# Minibinder variants against a GGDEF domain-containing protein

The target is a GGDEF domain-containing protein from Micromonosporaceae.

Target sequence: MQIHHPTADGGQLGAEADAARLQARIDQLEAHVARLETERSALRWMAGHDALTGLANRRLFDVLAPTLLRQDEAAAMVVLDLNGFKPINDTFGHDVGDEVLCTVGRRIVACLGDNLVARFGGDEFAALVVGPRVNCAEIAATLCAAVAPAMVVGEHTLTVTASIGVVPAGSPADLADLLRRADQAMYRAKRRARATGQVATAWLVGPGDSVPPSATYRRGDLVWVYRNGIRRAGVVEGASGWAALVRYRCSDGAGTAVDTMSAECLAVRVEADPHLDRAPAA

Starting binder: MSEEERREVEEAIEAFAASYEAYSVLKIIRESGDLTPGEAERIDYRIDLFRRFDRILARVEEKLAKAAA

A model of the two together, with the target as the first chain:
């Protein structure tokens, strides 16, 4: 761009040259703005999406899910975690693990259609299923079946299984509560899978079936203890973030036992048991 | 819905619309004819993800419009 000087005897030519300079500068500025807008949009896309799988990340999921939960449509929250993913990375390297994650992502998306699917990080995925008809058991079964088939990664044929929590949304729906309950359900599925060696595991939580974390129990709380398929009356003696110490009736008579129970083995009891519920004699 | 929550959703929609250039590039590469079957399949999946996300955002926009009434 050349700087123009007005001439004493040609102001019209000077004005036309000035207009051309201004237009060239406008063109430069418009091009620069377009480049900056592209860069800004790419950064914001990366802020909302998982670079590996292309799925939404946790932040974008949290932004969109509350709006999707509005209205009278039925909804279910899904949280999914892979069993045995760390050994795959350890044995075959991170490149193979990354391809496993991408394959799992593709299978979840194919299974859930146009519903919001996210990867929260590591081997953890989430989804919000919304529609006029939402069936949590069908969602869980379909996802288990979608993840289970073998996958070919390079020269390897691999199988992974998933632990899945599915929670129906209440009305009104609360995203934080749904995610917490789905995560707890997924954790229970993971523990069951470890104990049984099952290929794929899902845990469904119906309305009112949420399991309080063990840390929420206090000494004296009345509980049912579920052990070996038998429900027994119990009283909480103490609790931590991972377990509760519970005094409960033995099956063989009036005696009691004390044992450490995970939250999944406990439920709130409202039925009184006066002899059990009192503090034990010194 | 708070005004801040609505603004965040509108910003996410704007960011997706602005990323349409990347989607257009993927379509051009797909039609080039020089891809292996594996490369073509990966690109087809990414194109499908963009289309699915666009439909999700359309649903979000519909719900926002109803709430504004």
């Amino acid at each position: 761009m050349q700087i123009h000087h007005p001439t004493a005897d040609g102001g019209q030519l000077g004005a036309e040259a000035d207009a051309a300079r201004l237009q060239a500068r406008i063109d430069q500025l418009e091009a620069h703005v377009a480049r900056l807008e592209t860069e800004r949009s790419a950064l914001r896309w990366m802020a909302g999406h998982d670079a590996l799988t292309g799925l939404a990340n946790r932040r974008l999921f949290d932004v969109l899910a509350p709006t999707l939960l509005r209205q009278d449509e039925a909804a279910a929250m899904v949280v999914l975690d892979l069993n045995g993913f760390k050994p795959i990375n350890d044995t075959f390297g991170h490149d193979v693990g990354d391809e496993v994650l991408c394959t799992v992502g593709r299978r979840i998306v194919a299974c859930l259609g146009d519903n919001l699917v996210a990867r929260f990080g590591g081997d953890e995925f989430a989804a919000l299923v919304v529609g006029p008809r939402v069936n949590c058991a069908e969602i869980a079964a379909t996802l288990c079946a979608a993840v289970a088939p073998a996958m070919v990664v390079g020269e390897h044929t691999l199988t992974v299984t998933a632990s899945i929590g599915v929670v129906p949304a209440g009305s009104p729906a609360d995203l934080a509560d749904l995610l917490r309950r789905a995560d707890q359900a997924m954790y229970r599925a993971k523990r069951r899978a470890r104990a049984t060696g099952q290929v794929a595991t899902a845990w469904l939580v119906g309305p009112g079936d949420s399991v309080p974390p063990s840390a929420t129990y206090r000494r004296g709380d009345l509980v049912w203890v579920y052990r070996n398929g038998i429900r027994r009356a119990g009283v909480v003696e103490g609790a931590s973030g991972w377990a509760a110490l519970v005094r409960y009736r033995c099956s063989d008579g009036a005696g009691t036992a004390v044992d450490t129970m995970s939250a999944e083995c406990l439920a709130v009891r409202v039925e009184a048991d006066p002899h059990l519920d009192r503090a034990p004699a010194a | 819905m708070s005004e801040e929550e609505r603004r965040e959703v509108e910003e996410a929609i704007e960011a997706f619309a602005a990323s349409y250039e990347a989607y257009s590039v993927l379509k051009i590469i797909r039609e080039s004819g020089d891809l292996t079957p594996g490369e073509a399949e990966r690109i087809d999946y990414r194109i499908d993800l963009f289309r699915r996300f666009d439909r999700i955002l359309a649903r979000v926009e519909e719900k926002l419009a109803k709430a504004a009434a």

All structures and binding outcomes here are computational predictions, and none has been measured.

## 1. V60I and L64E

Binder V60 rests on target L64, T67 and L68, and binder L64 on target T67. The double mutant is predicted to bind much more weakly. I60 keeps the valine's contacts, but E64 only grazes target T67 and R70. Losing leucine's nonpolar contact is a plausible cause, though the replacements are not separated.

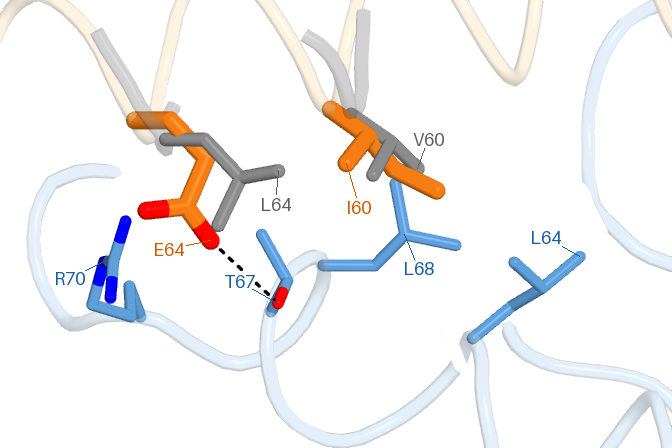
V60I and L64E beside target L64, T67, L68 and R70, with old side chains gray, new ones orange and target residues blue. These views use one predicted model apiece and draw its polar contacts as dashes; some don't hold up in repeat predictions, and the text doesn't count them.

## 2. I56E

Binder I56 lies against target D114 and L116. Predicted binding is far weaker with glutamate, and no reliable pose emerges. A carboxylate probably suits neither the hydrophobic leucine nor the negatively charged aspartate.

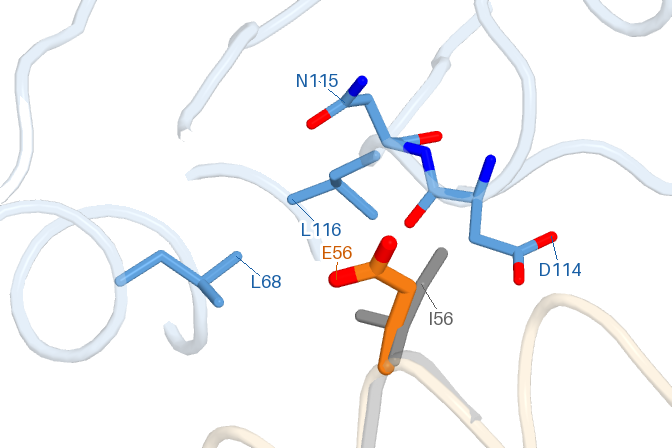
I56E, overlaid on the parent pose, near target D114 and L116.

## 3. F16Y, Y45E, K66R and A67K

Binder F16 contacts target W45, and binder Y45 contacts target R106. Binder K66 and A67 just brush target Q71 and R70, respectively. This mutant is predicted to bind much more weakly, and its placement is uncertain. Stripping the large nonpolar surface from position 45 may contribute, but any of the four replacements could matter.

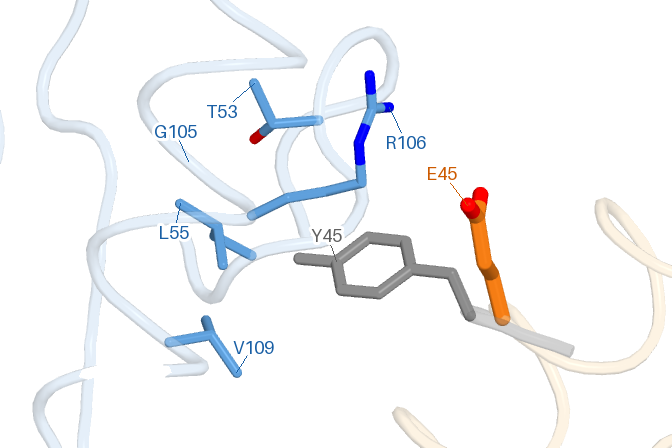
Y45E near target G105, R106 and V109.

## 4. F53Y

Binder F53 sits among target H49, L60 and L64. With tyrosine, the binder is predicted to bind much more tightly. Y53 leans on target W45 and H49 and hydrogen-bonds to the backbone of target A56. The added hydroxyl likely anchors the ring while preserving nonpolar contact. This mutant becomes the parent sequence.

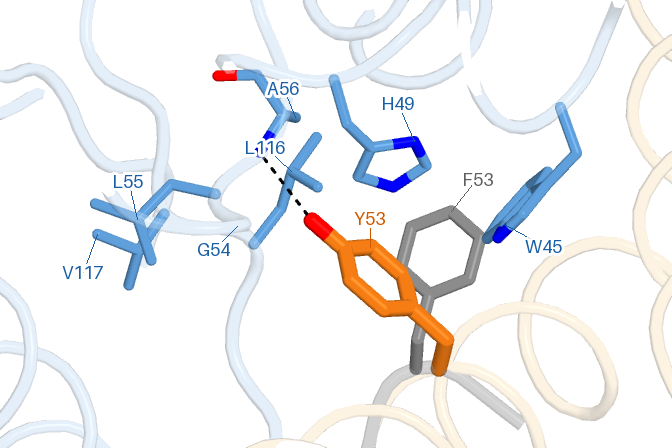
F53Y with target W45, H49 and A56.

## 5. A15E, R46L, D54P and E62K

Binder A15 touches target R44 and W45, and binder R46 skims target residues 51–54. Binder D54 and E62 have no consistent partners. Together, the replacements give far weaker predicted binding and no dependable pose. Proline may disrupt the binder's second helix, although its effect is not isolated.

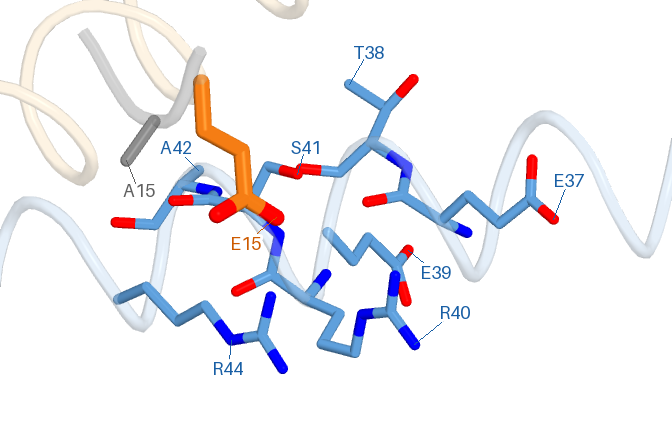
A15E, overlaid on the parent pose, near target S41 and R44.

## 6. R59K and L64T

Binder R59 contacts target L68, and binder L64 contacts target T67. The mutant is predicted to bind much more weakly. K59 still reaches L68, but T64 hardly meets T67. The pose shifts, and binder E8 and V9 leave target V63. Shortening the side chain at 64 may remove support for this end of the interface.

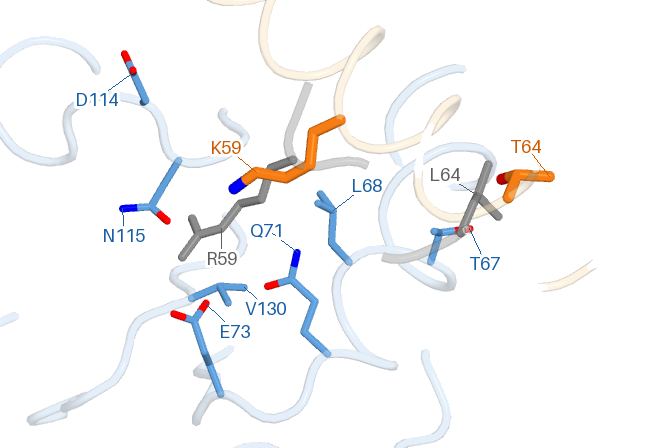
R59K and L64T near target T67 and L68.

## 7. K63I

Binder K63 lies along target T67, L68 and Q71, hydrogen-bonds to the L68 backbone and forms a salt bridge with target E73. Much weaker binding is predicted for this mutant. Isoleucine keeps the packing but cannot make either polar interaction, which probably explains the cost in this parent sequence.

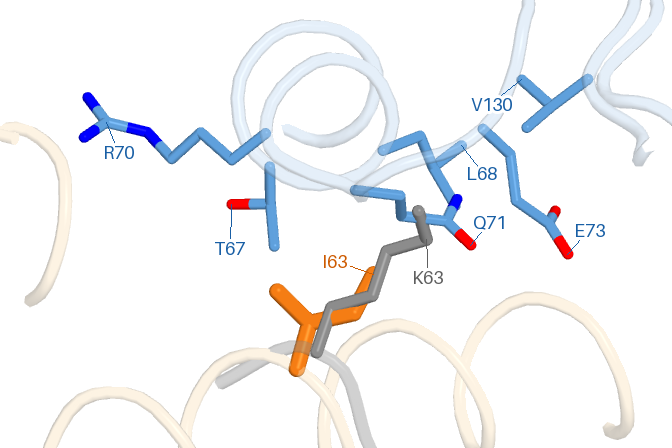
K63I with target T67, L68, Q71 and E73.

## 8. A15N and Y45F

In the parent sequence, still the F53Y mutant, binder A15 touches target R44 and W45, and binder Y45 touches target R106. The pair is predicted to bind more tightly. N15 hydrogen-bonds to target R44, while F45 covers target V109 as well as R106. The backbone of binder A18 and S19 also gains hydrogen bonds to target S41. A polar partner for arginine and a nonpolar ring beside valine could each help. Both replacements enter the parent sequence.

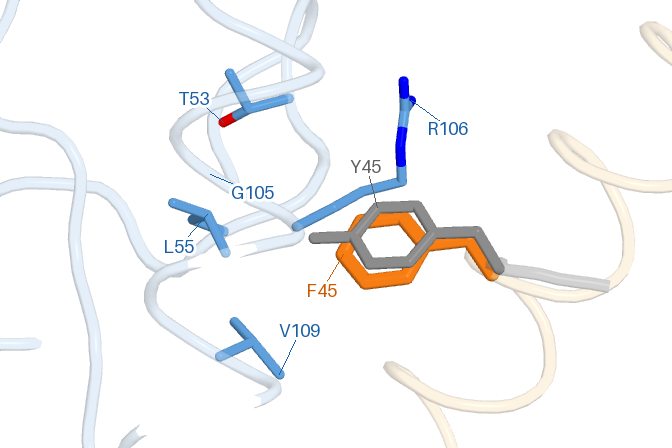
Y45F against target R106 and V109.

## 9. L64A

Binder L64 rests on target T67. Alanine here is predicted to make the binder bind far more weakly. A64 scarcely reaches T67, and binder V9 loses target V63. This single replacement suggests that leucine's nonpolar bulk matters, consistent with the glutamate and threonine mutants.

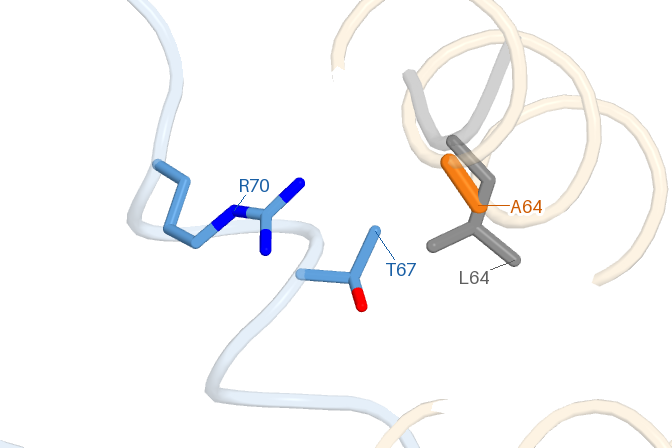
L64A near target T67 and R70.

## 10. E41V and F45M

Binder E41 lightly touches target R106, and binder F45 covers R106 and V109. Predicted binding is essentially unchanged. V41 has no lasting contact and M45 keeps only R106, while binder R46 and L49 pick up target W45, perhaps compensating. The parent sequence stays as it is.

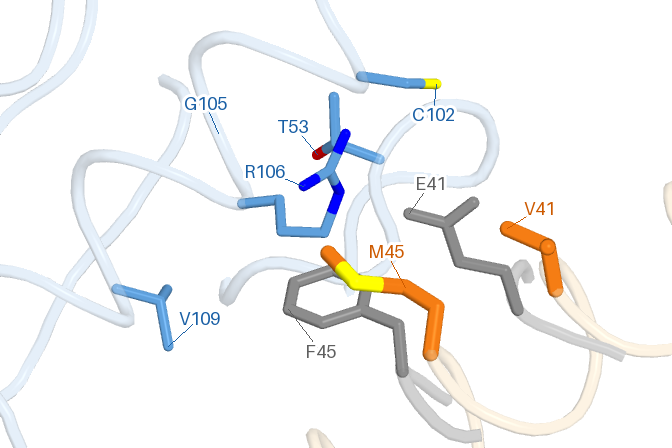
E41V and F45M near target R106 and V109.

## 11. F45L and L49K

Binder F45 contacts target R106 and V109, and binder L49 contacts target G54 and V109. The mutant is predicted to bind much more weakly and has no trustworthy pose. Placing lysine's charge on a largely nonpolar patch is the likelier problem, though F45L may contribute.

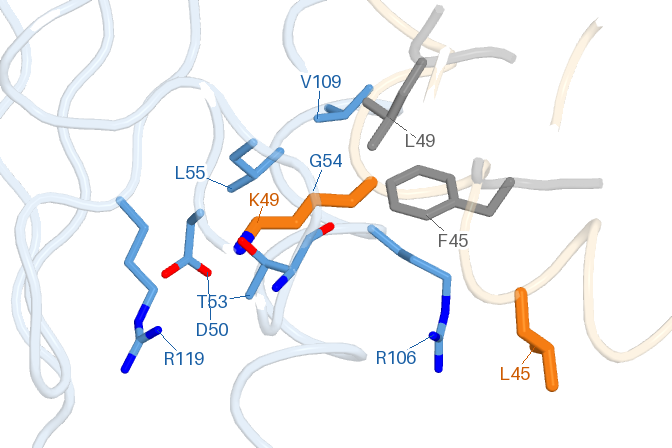
F45L and L49K, overlaid on the parent pose, near target G54, R106 and V109.

## 12. S19W

Binder S19 touches target W45, and its backbone hydrogen-bonds to target S41. The tryptophan mutant is predicted to bind more weakly. W19 reaches target W45 and M46, but the hydrogen bonds from binder N15, A18 and residue 19 to target R44 and S41 disappear. The bulky ring probably displaces the binder's first helix from its close fit.

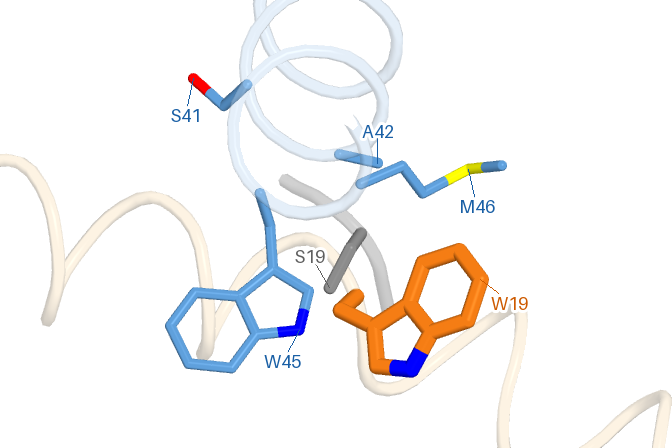
S19W with target S41, W45 and M46.

## 13. F16H, Y53M, E62K and K63I

Binder F16 lies on target W45. Binder Y53 now contacts target H49, L55, A56 and L116, with hydrogen bonds to the A56 and V117 backbone. Binder E62 has no regular partner, while binder K63 touches target T67 and L68 and pairs with E73.

This mutant is predicted to bind more tightly and becomes the parent sequence. H16 only brushes target W45, which binder L49 now contacts. M53 settles against target H49 and L60, K62 stays free, and I63 meets target T67, L68 and Q71. These contacts do not explain the gain, since polar interactions are lost. K63I was unfavorable alone, so its companions may offset it or change its effect.

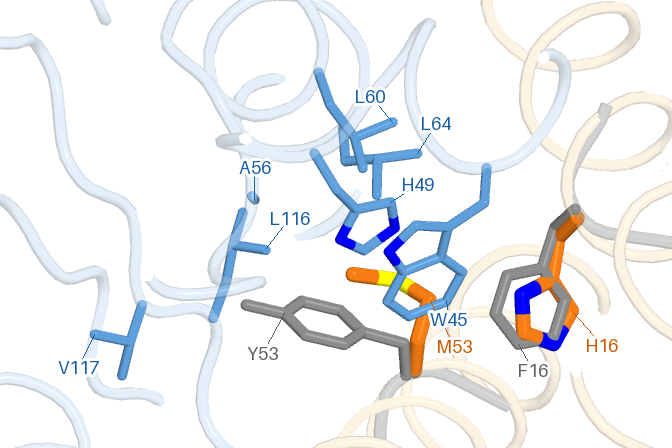
F16H and Y53M with target W45, H49 and L60.

## 14. S19F, E21A, V25Y and F45W

Binder S19 touches target R44 and W45, and both it and binder E21 hydrogen-bond through their backbone to target S41. E21 also sits near the like-charged target E37. Binder V25 contacts target T38, and binder F45 contacts target R106 and V109.

The combination is predicted to bind more weakly. Binder W45 keeps the old contacts, adds target G105 and hydrogen-bonds to the target T53 backbone. F19 meets target A42 and W45, but A21 and Y25 have no stable partners, and binder residues 19, 21 and 22 lose their hydrogen bonds to S41. As with S19W, bulk at 19 may be responsible, though it is not isolated here.

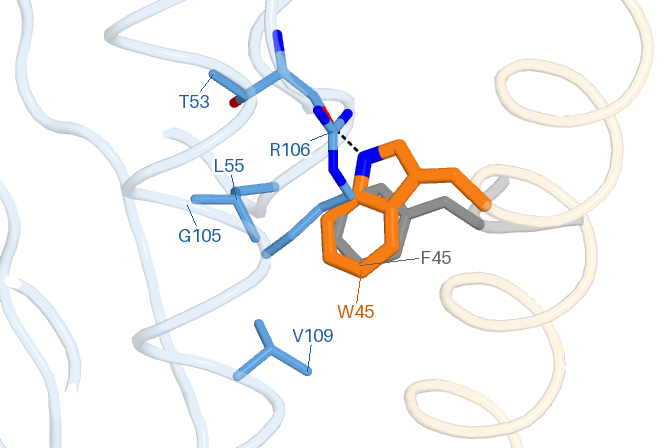
F45W near target T53, G105, R106 and V109.

## The best design and what this target wants

Mutant 13 is the best design, carrying A15N, F16H, Y45F, F53M, E62K and K63I relative to the start. Its modelled interface is confident, and it is predicted to bind much more tightly than the starting binder.

Final binder: MSEEERREVEEAIENHAASYEAYSVLKIIRESGDLTPGEAERIDFRIDLFRRMDRILARVEKILAKAAA

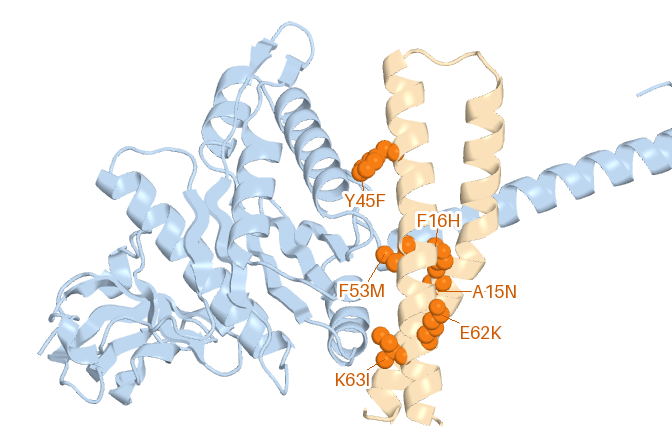
The final complex, with the target pale blue, the binder pale orange and side chains that differ from the start as orange spheres.

The predictions favor a largely nonpolar face on the binder's second helix: F45 and L49 over target V109, I56 against target L116, and V60 and L64 along target T67. Single replacements support I56 and L64 most directly. Methionine appears tolerated at 45, at least alongside E41V. At binder position 53, beside target H49, tyrosine is strongly favored over phenylalanine, and methionine works in the final combination. Binder R52 and R55 form salt bridges with target D114 at the edge of this face, though neither was varied.

On the first helix, the predictions favor a small residue at 19, which lets the backbone approach target S41, and asparagine at 15 offers a hydrogen bond to target R44. They disfavor a bulky ring at 19, an acid at 56, a small or polar residue at 64 and, less certainly, charge at 45 or 49 and proline within the second helix. Position 63 depends on context: lysine is favored over isoleucine as a lone change, although the best design carries isoleucine.